Q: The target is an HMA domain-containing protein from Phytohabitans suffuscus.

Target sequence: MPAAFSLTVAGMTTAFTAMDVVSIVENLPGVHRAQASVPAGRVVVDADPAGIDPHTLAAVLTTAGYPSLLEQP

Starting nanobody, numbered sequentially along the chain: QVQLVESGGGLVQPGGSLRLSCAASGSIRSFFLMGWYRQAPGEQRESVASMLLDGLTLYADSVKGRFTISRDNAKNTVALQMNSLKPEDTAVYYCHALRLRRGGSQNYWGQGTQVTVSS

Folding the sequences together gives this model.
């Protein structure tokens, strides 16, 4: 079932770094779209959890140099 | 300048196999992510398989257990082994690579190779 997941993302401080975060996440299988907020330090990801583990989103962004944590509902 | 060149597409019967290969030319030696997308007529392009520089692999649910991505970082190549092919796998397959540069990451795309699964 599709769901929206929120991640707290460190280092996403400009429109350009937000574009990095969106590009990384939207290129992963199972992700439909991502919306970043620089003021909130947050990305909201529309994905199917059967297709991608939300903790994987945080791990990938962290590996990319954007330390990230999956937010609890 | 980076160019991605795909090969290995073709016509195959259901249940058959194909191996796609993609070579990256140019001076860039590592990409954060390399992978494969596909697009069938009238549909949006979808990510099929990705491999990160650290070896993590991710697959679309529809291909898990049938497709295997592999990567040779020394040769800047990525391959997709496609087994147990179904008619719904028919699409143009695109090689993709993401070069990660903070605030300026770049996406690279191949020209695409046709895969047709039909009786």
């Amino acid at each position: 079932m599709p769901a929206a997941f929120s991640l707290t993302v460190a280092g996403m401080t400009t429109a350009f770094t937000a574009m990095d975060v969106v590009s990384i996440v939207e290129n992963l299988p199972g992700v439909h779209r991502a919306q970043a907020s620089v003021p909130a330090g947050r990305v909201v990801v529309d994905a199917d959890p059967a297709g991608i583990d939300p903790h994987t989103l945080a791990a990938v962004l962290t590996t990319a140099g954007y330390p990230s944590l999956l937010e609890q509902p | 300048q980076v160019q991605l060149v795909e090969s290995g597409g073709g016509l195959v019967q259901p249940g058959g196999s194909l191996r796609l290969s993609c070579a990256a030319s140019g001076s860039i030696r590592s990409f954060f992510l390399m992978g494969w997308y596909r697009q069938a007529p009238g549909e949006q392009r979808e990510s099929v398989a990705s491999m990160l520089l650290d070896g993590l692999t991710l697959y679309a649910d529809s291909v898990k257990g049938r497709f295997t991505i592999s990567r040779d970082n020394a040769k800047n190549t990525v391959a997709l082994q496609m087994n147990s092919l179904k008619p719904e796998d028919t699409a143009v397959y695109y090689c993709h690579a993401l070069r990660l540069r903070r605030g300026g990451s770049q996406n690279y795309w191949g020209q695409g190779t046709q895969v047709t699964v039909s009786s």

A: All structures and binding outcomes here are computed predictions, not measurements.

Q: The first design is S50N+H96V. The binder's Ser50, in CDR2, rests on target Pro29, and its His96, in CDR3, on target Asn27. Is the interaction likely to be reinforced?

A: No, likely badly undermined, and no reliable binding pose emerges. Asparagine may crowd the proline, or valine may be a poor partner for Asn27, but the effects cannot be separated. Both mutations are dropped.

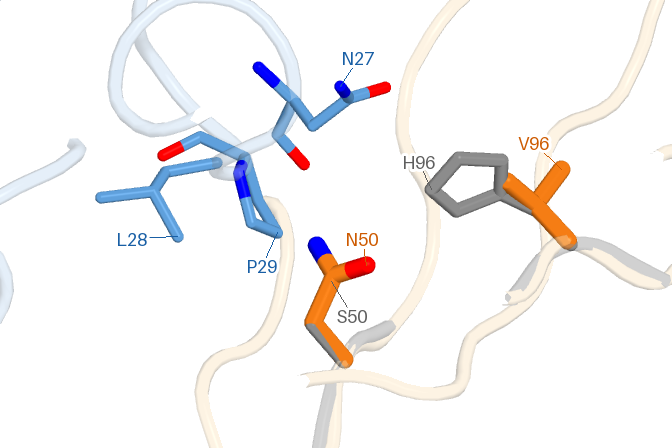
S50N+H96V overlaid on the earlier pose near target Asn27, Leu28 and Pro29, with old side chains gray, new ones orange and target residues blue. Here and below, any dashes link polar atoms that lie close in one sampled model; the text goes by what most predictions agree on, which may be fewer bonds.

Q: In CDR1, the binder's Leu33 only grazes target Leu28, while its Gln106, in CDR3, makes no lasting contact. Is predicted binding diminished in the L33M+Q106R variant?

A: No; it is predicted to be enhanced, and this becomes the working design. Met33 lies against target Ile24, Asn27 and Leu28, whereas Arg106 still has no steady partner. The longer, flexible methionine plausibly fills space that leucine misses, though neither mutation is tested alone.

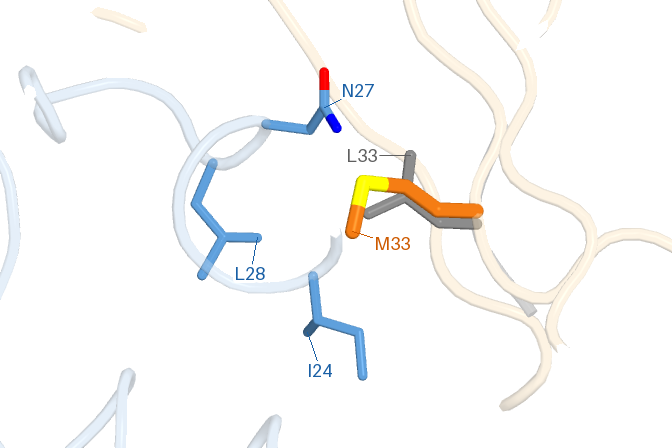
L33M beside target Ile24, Asn27 and Leu28.

Q: The binder's Leu98, in CDR3, sits against Ser23 and Ile24 on a target helix. Would L98Q likely compromise the binder's hold?

A: Yes, likely compromising it severely, with no trustworthy pose left. A polar amide is probably a poor substitute for leucine against the hydrophobic Ile24. Leucine stays.

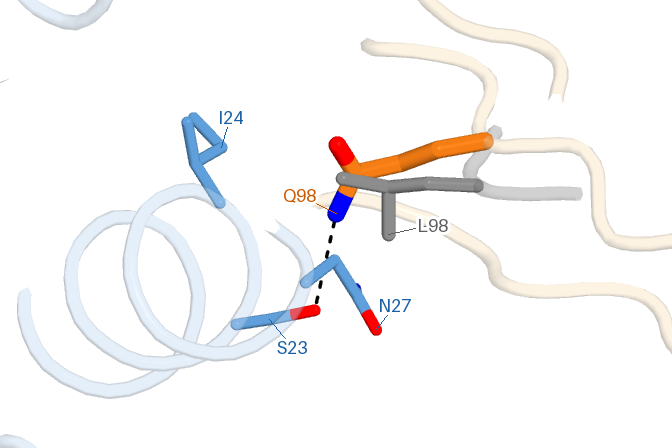
L98Q beside target Ser23, Ile24 and Asn27.

Q: L98M puts methionine in place of that same leucine, over target Ser23 and Ile24. Is the interaction likely to be reinforced?

A: No, likely undermined, so it is not kept. Methionine covers the same target residues. The binder's Tyr37 gains a hydrogen bond to the backbone of target Asn27, but its Asn107 loses one to that residue. Leucine's branched shape seems to matter as well as its hydrophobicity.

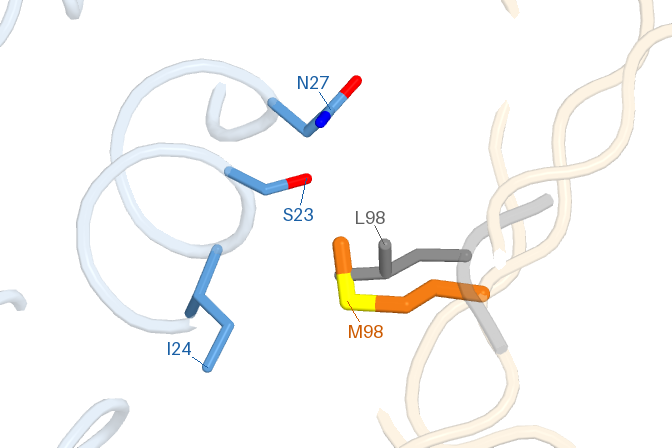
L98M with target Ser23, Ile24 and Asn27.

Q: The binder's Asn107, in CDR3, hydrogen-bonds to target Asn27. Is predicted binding diminished in the N107S variant?

A: Yes, the prediction is diminished binding. Serine only brushes Asn27, probably because it is too short to make the bond. Asparagine is retained.

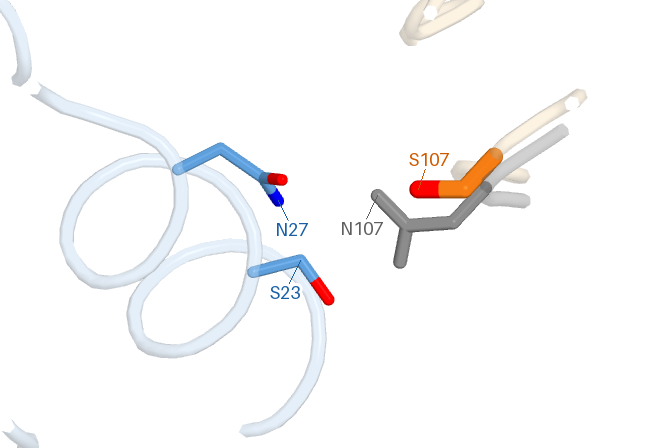
N107S near target Ser23 and Asn27.

Q: The binder's Tyr59, in CDR2, skims target Pro29 and Gly51, and its Arg101, in CDR3, skims target Asp20. Would Y59A+R101L likely compromise the hold?

A: Yes, likely by a wide margin, and the pair is discarded. The new residues make the same faint contacts. Elsewhere, the binder's Met33 loses target Ile24, while its Ser105 gains a hydrogen bond to target Ser23. These shifts hardly explain so large a drop; tyrosine may support the nanobody's fold, or arginine's charge may complement Asp20.

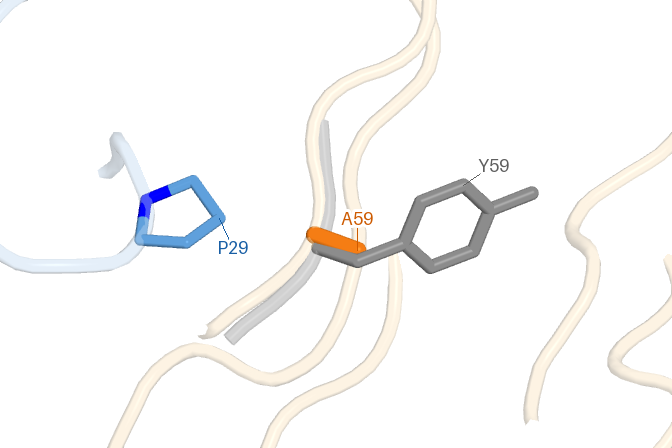
Y59A near target Pro29.

Q: The binder's Met33 lies against target Ile24, Asn27 and Leu28, and its Gly104, in CDR3, just reaches target Asp20. Is the interaction likely to be reinforced by M33R+G104R?

A: No, likely greatly undermined, with no dependable pose, so the working design stands. Burying a charge against Ile24 and Leu28 would be costly, which casts suspicion on Arg33, although this design alone cannot assign blame.

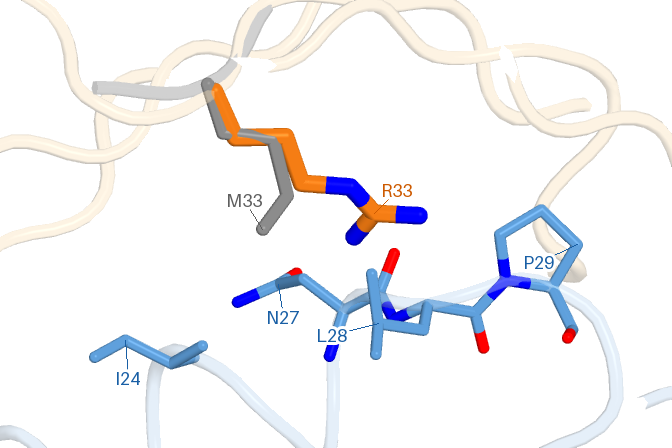
M33R overlaid on the earlier pose, with target Ile24, Asn27, Leu28 and Pro29.

Q: The binder's Leu52, in CDR2, rests on target Val60, and its Arg102, in CDR3, lightly touches target Asp20 and Tyr66. Is predicted binding diminished in the L52F+R102F variant?

A: Yes, sharply diminished in the model, which finds no convincing pose. A rigid ring may not fit against Val60, and losing arginine removes a positive charge near Asp20. Either could contribute, and neither mutation is kept.

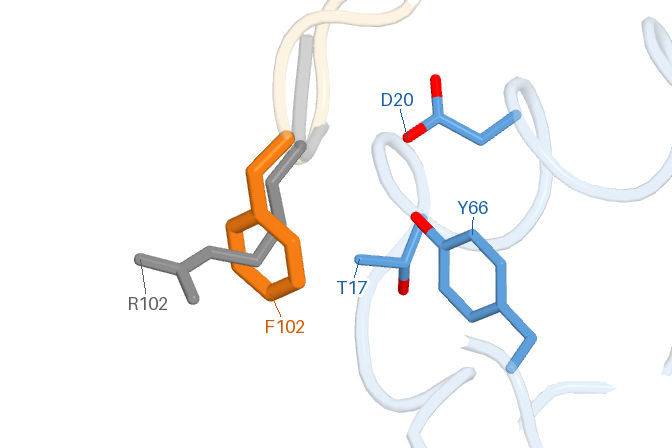
R102F near target Thr17, Asp20 and Tyr66.

Q: The binder's Leu56, in CDR2, grazes target Val60. Its Ser105, in CDR3, sits against target Asp20 and hydrogen-bonds to it through both backbone and side chain. Would L56M+S105W likely compromise the hold?

A: Yes, likely compromising it heavily; the binder has no reliable placement, and the pair is rejected. Tryptophan is the likelier cause, since it replaces a small hydroxyl partner of Asp20 with a bulky ring, but it is not tested separately.

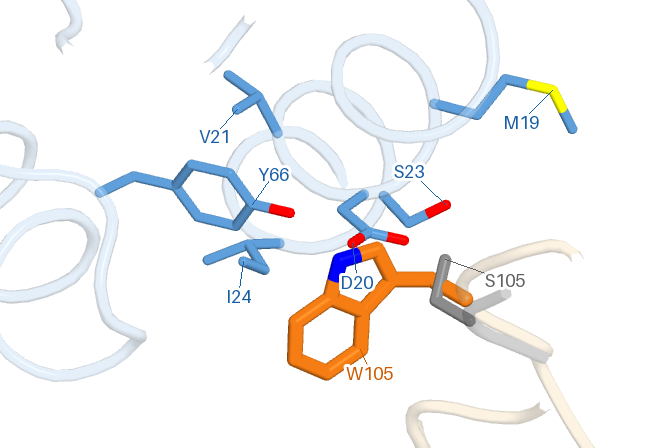
S105W overlaid on the earlier pose, with target Met19, Asp20, Val21, Ser23, Ile24 and Tyr66.

Q: The binder's Phe32, in CDR1, nestles against target Ile24, Val60, Thr63 and Ala64. Is the interaction likely to be reinforced by F32Y?

A: No, likely undermined. Tyrosine keeps Ile24 and Ala64 and hydrogen-bonds to the backbone of Val60, but no longer packs against Val60 or Thr63. The new bond apparently does not repay the lost fit in this largely nonpolar patch. Phenylalanine stays.

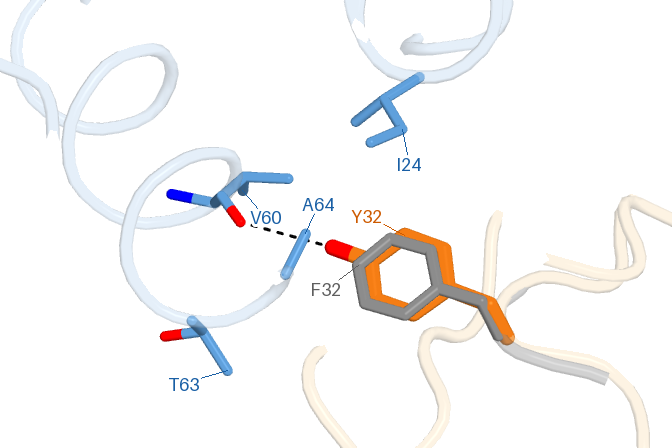
F32Y among target Ile24, Val60, Thr63 and Ala64.

Q: F32Y+G103R alters that same phenylalanine along with the binder's Gly103, in CDR3, whose backbone hydrogen-bonds to target Asp20. Is predicted binding diminished?

A: Yes, greatly diminished in the prediction, so both are dropped. Tyr32 packs only against target Ile24 and Ala64, and Arg103 gives up the Asp20 bond for a glancing contact with target Phe16. The binder's Ser105 trades a bond to Asp20 for one to target Ser23, and its Leu100 loses target Ala64. Since F32Y alone costs less, the loop probably depends on glycine's small size or backbone freedom.

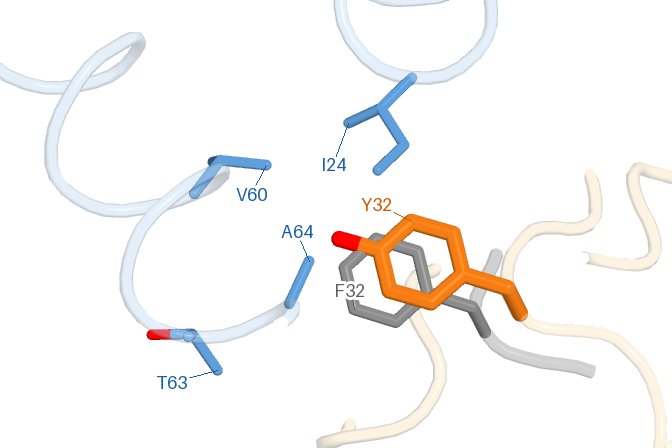
F32Y, from the double mutant, with target Ile24, Val60, Thr63 and Ala64.

Q: Would L98W+R102T likely compromise the hold? The binder's Leu98 covers target Ser23 and Ile24, and its Arg102 lightly touches target Asp20 and Tyr66.

A: Yes, likely compromising it severely, and no credible pose remains. Tryptophan may be too large for a site where even methionine falls short, though the lost arginine could share the blame. The working design is unchanged.

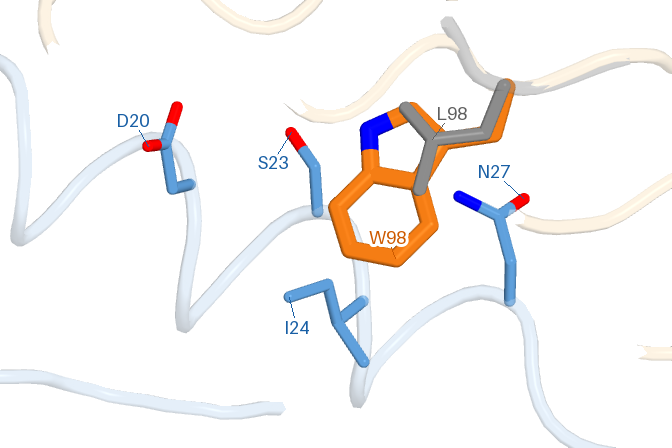
L98W overlaid on the earlier pose, with target Asp20, Ser23, Ile24 and Asn27.

Q: F32L swaps the binder's aromatic ring against target Ile24, Val60, Thr63 and Ala64 for a smaller hydrophobic group. Is the interaction likely to be reinforced?

A: No, likely much undermined, and it is set aside. Leucine reaches only Ile24 and Ala64. The binder's Leu52 and Asp54 pick up Thr63, but its Leu100 loses Ala64, and its Gly103 and Ser105 each lose a hydrogen bond to target Asp20. The phenyl ring may seat the whole binder, including CDR3.

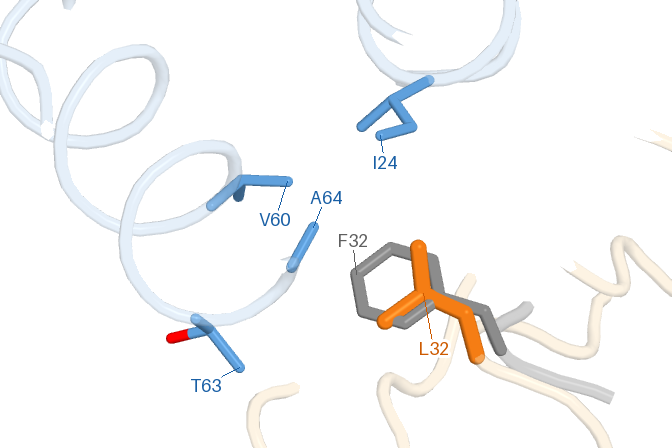
F32L among target Ile24, Val60, Thr63 and Ala64.

Q: The binder's Leu58, in CDR2, lies against target Leu28, Pro29 and Thr56. Is predicted binding diminished in the L58D variant?

A: Yes, it is predicted to fall steeply, with no reliable pose. Aspartate would probably have to shed water against a mostly nonpolar surface, with no positive charge to compensate. Leucine remains.

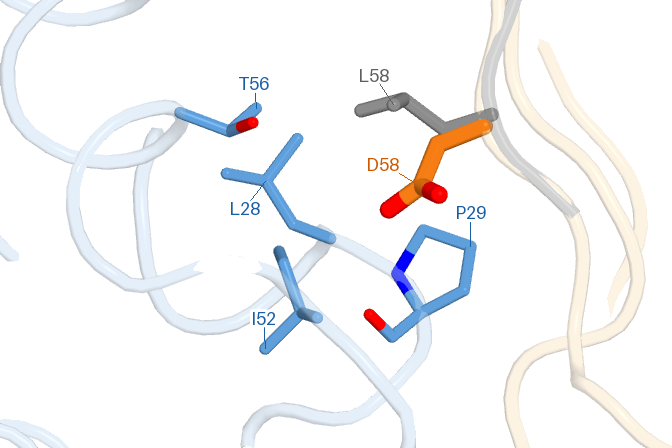
L58D overlaid on the earlier pose, with target Leu28, Pro29, Ile52 and Thr56.

Q: Would F32Y+L58F likely compromise the hold? It changes the binder's Phe32, on the target patch around Val60, and its Leu58, on target Leu28, Pro29 and Thr56.

A: Yes, likely to a large degree, and neither is adopted. The model cannot settle on a pose, whereas it can with F32Y alone. That suggests phenylalanine at 58 adds a penalty, perhaps through its bulk.

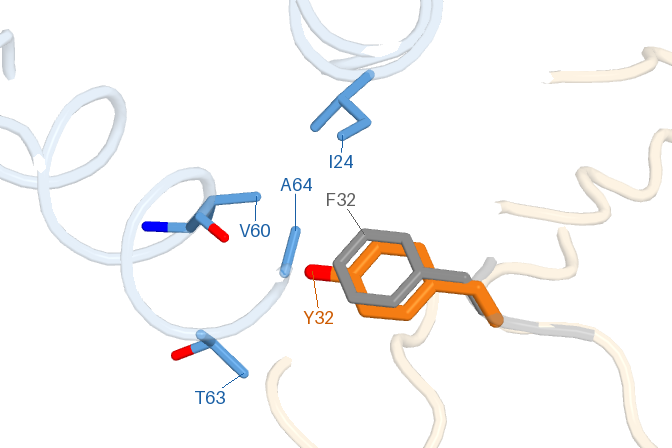
F32Y, from this pair, overlaid on the earlier pose with target Ile24, Val60, Thr63 and Ala64.

Q: The binder's Arg102 has only light contact with target Asp20 and Tyr66. Is the interaction likely to be reinforced by R102L alone?

A: No, likely undermined, so arginine stays. Leucine still brushes Asp20 but loses Tyr66. Arginine's reach and charge probably help here, consistent with the poor predictions for both earlier pairs that replace it.

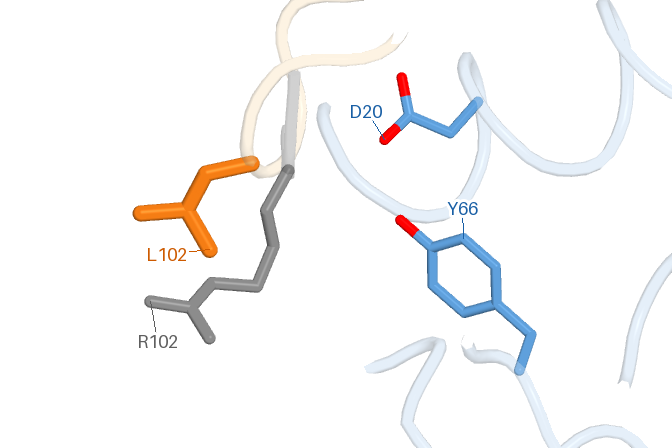
R102L near target Asp20 and Tyr66.

Q: The binder's Ser105 bonds to target Asp20 through its backbone and its hydroxyl. Is predicted binding diminished in the S105G variant?

A: Yes, markedly diminished in the model, with no dependable pose. Glycine removes the hydroxyl and may loosen the loop, so smallness alone seems insufficient here. Serine is kept.

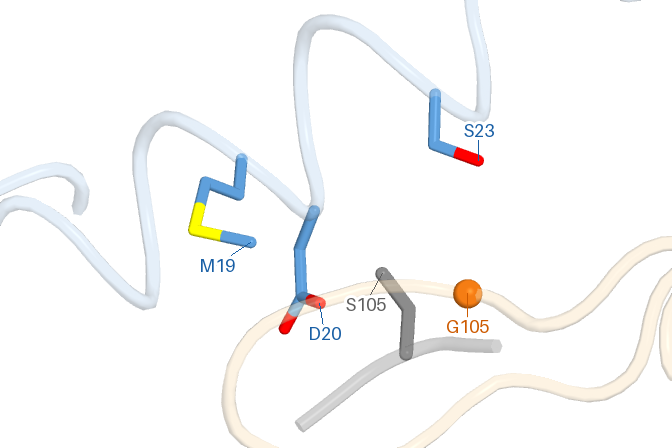
S105G beside target Met19, Asp20 and Ser23.

Q: The binder's Gly104 just reaches target Asp20. Would G104R alone likely compromise the hold?

A: Unlikely; the hold would probably tighten, and this becomes the working design. Arg104 still only grazes Asp20, so the contacts do not explain the gain, though longer-range attraction to the aspartate is plausible. The result also points to M33R as the harmful half of the earlier pair.

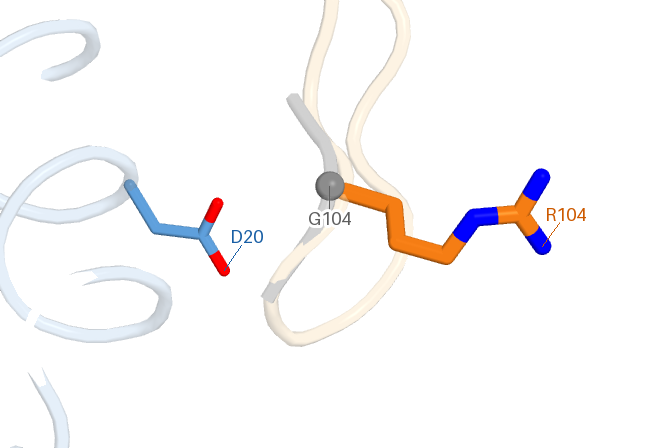
G104R near target Asp20.

Q: The binder's Leu98 covers target Ser23 and Ile24, and its Ser105 hydrogen-bonds to target Asp20. Is the interaction likely to be reinforced by L98T+S105T?

A: No, likely undermined, and the pair is not kept. Thr105 preserves both bonds and packs against Asp20, but Thr98 leaves Ser23 and Ile24 and merely brushes target Asn27. The binder's Met33 loses Ile24 and Asn27, and its Ser50 loses a bond to the Asn27 backbone, although its Asn107 gains one to Ser23. Lost packing at 98 is the likelier cause, but it is not isolated.

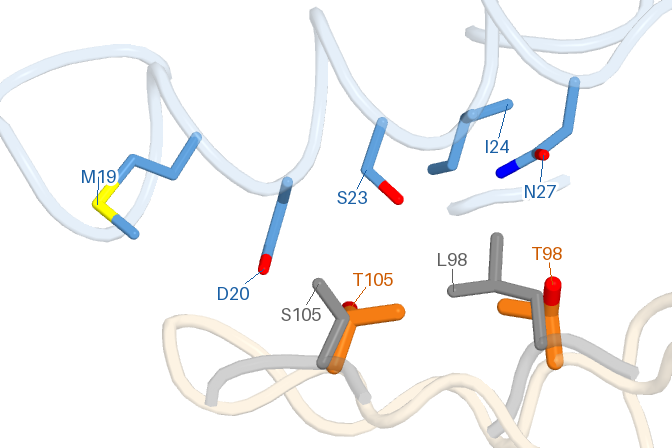
L98T+S105T with target Met19, Asp20, Ser23, Ile24 and Asn27.

Q: Which design is best overall?

A: The one carrying L33M+G104R+Q106R. It is predicted to bind far better than the starting nanobody, with moderate confidence in the modelled interface.

Final sequence: QVQLVESGGGLVQPGGSLRLSCAASGSIRSFFMMGWYRQAPGEQRESVASMLLDGLTLYADSVKGRFTISRDNAKNTVALQMNSLKPEDTAVYYCHALRLRRGRSRNYWGQGTQVTVSS

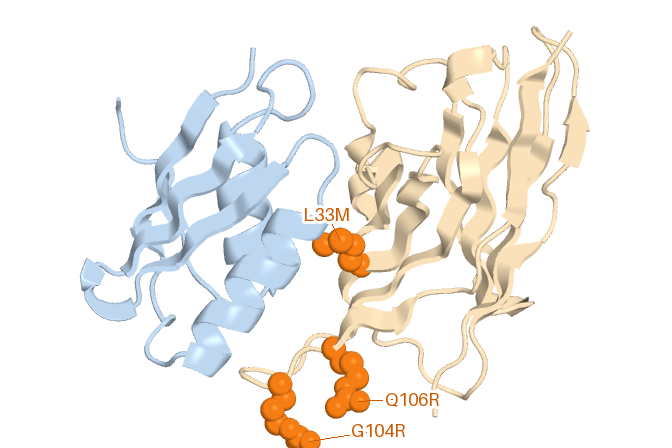
The final complex, with the target pale blue, the binder pale orange and side chains that differ from the start as orange spheres.

Q: What does this target want from a binder?

A: The predictions favor closely fitted hydrophobic side chains over the target's Ile24, Leu28, Pro29, Val60 and Ala64. On the binder, that means phenylalanine at 32, leucine at 58 and 98, and probably methionine at 33, supported by Leu52 and Leu100.

They also favor hydrogen bonds around two target residues. Asn27 is met by the binder's Tyr37, Ser47, Ser50, His96 and Asn107, and Asp20 by the backbone of its Gly103 and a small hydroxyl-bearing residue at 105. Arginine suits binder positions 102 and 104 nearby, and in the final model Arg102 bonds to the backbones of target Gly11 and Gly65.

The predictions argue against polar or charged groups at the hydrophobic positions, larger rings in place of the fitted leucines, a smaller side chain at 32 or 107, replacing Gly103, and removing the hydroxyl at 105.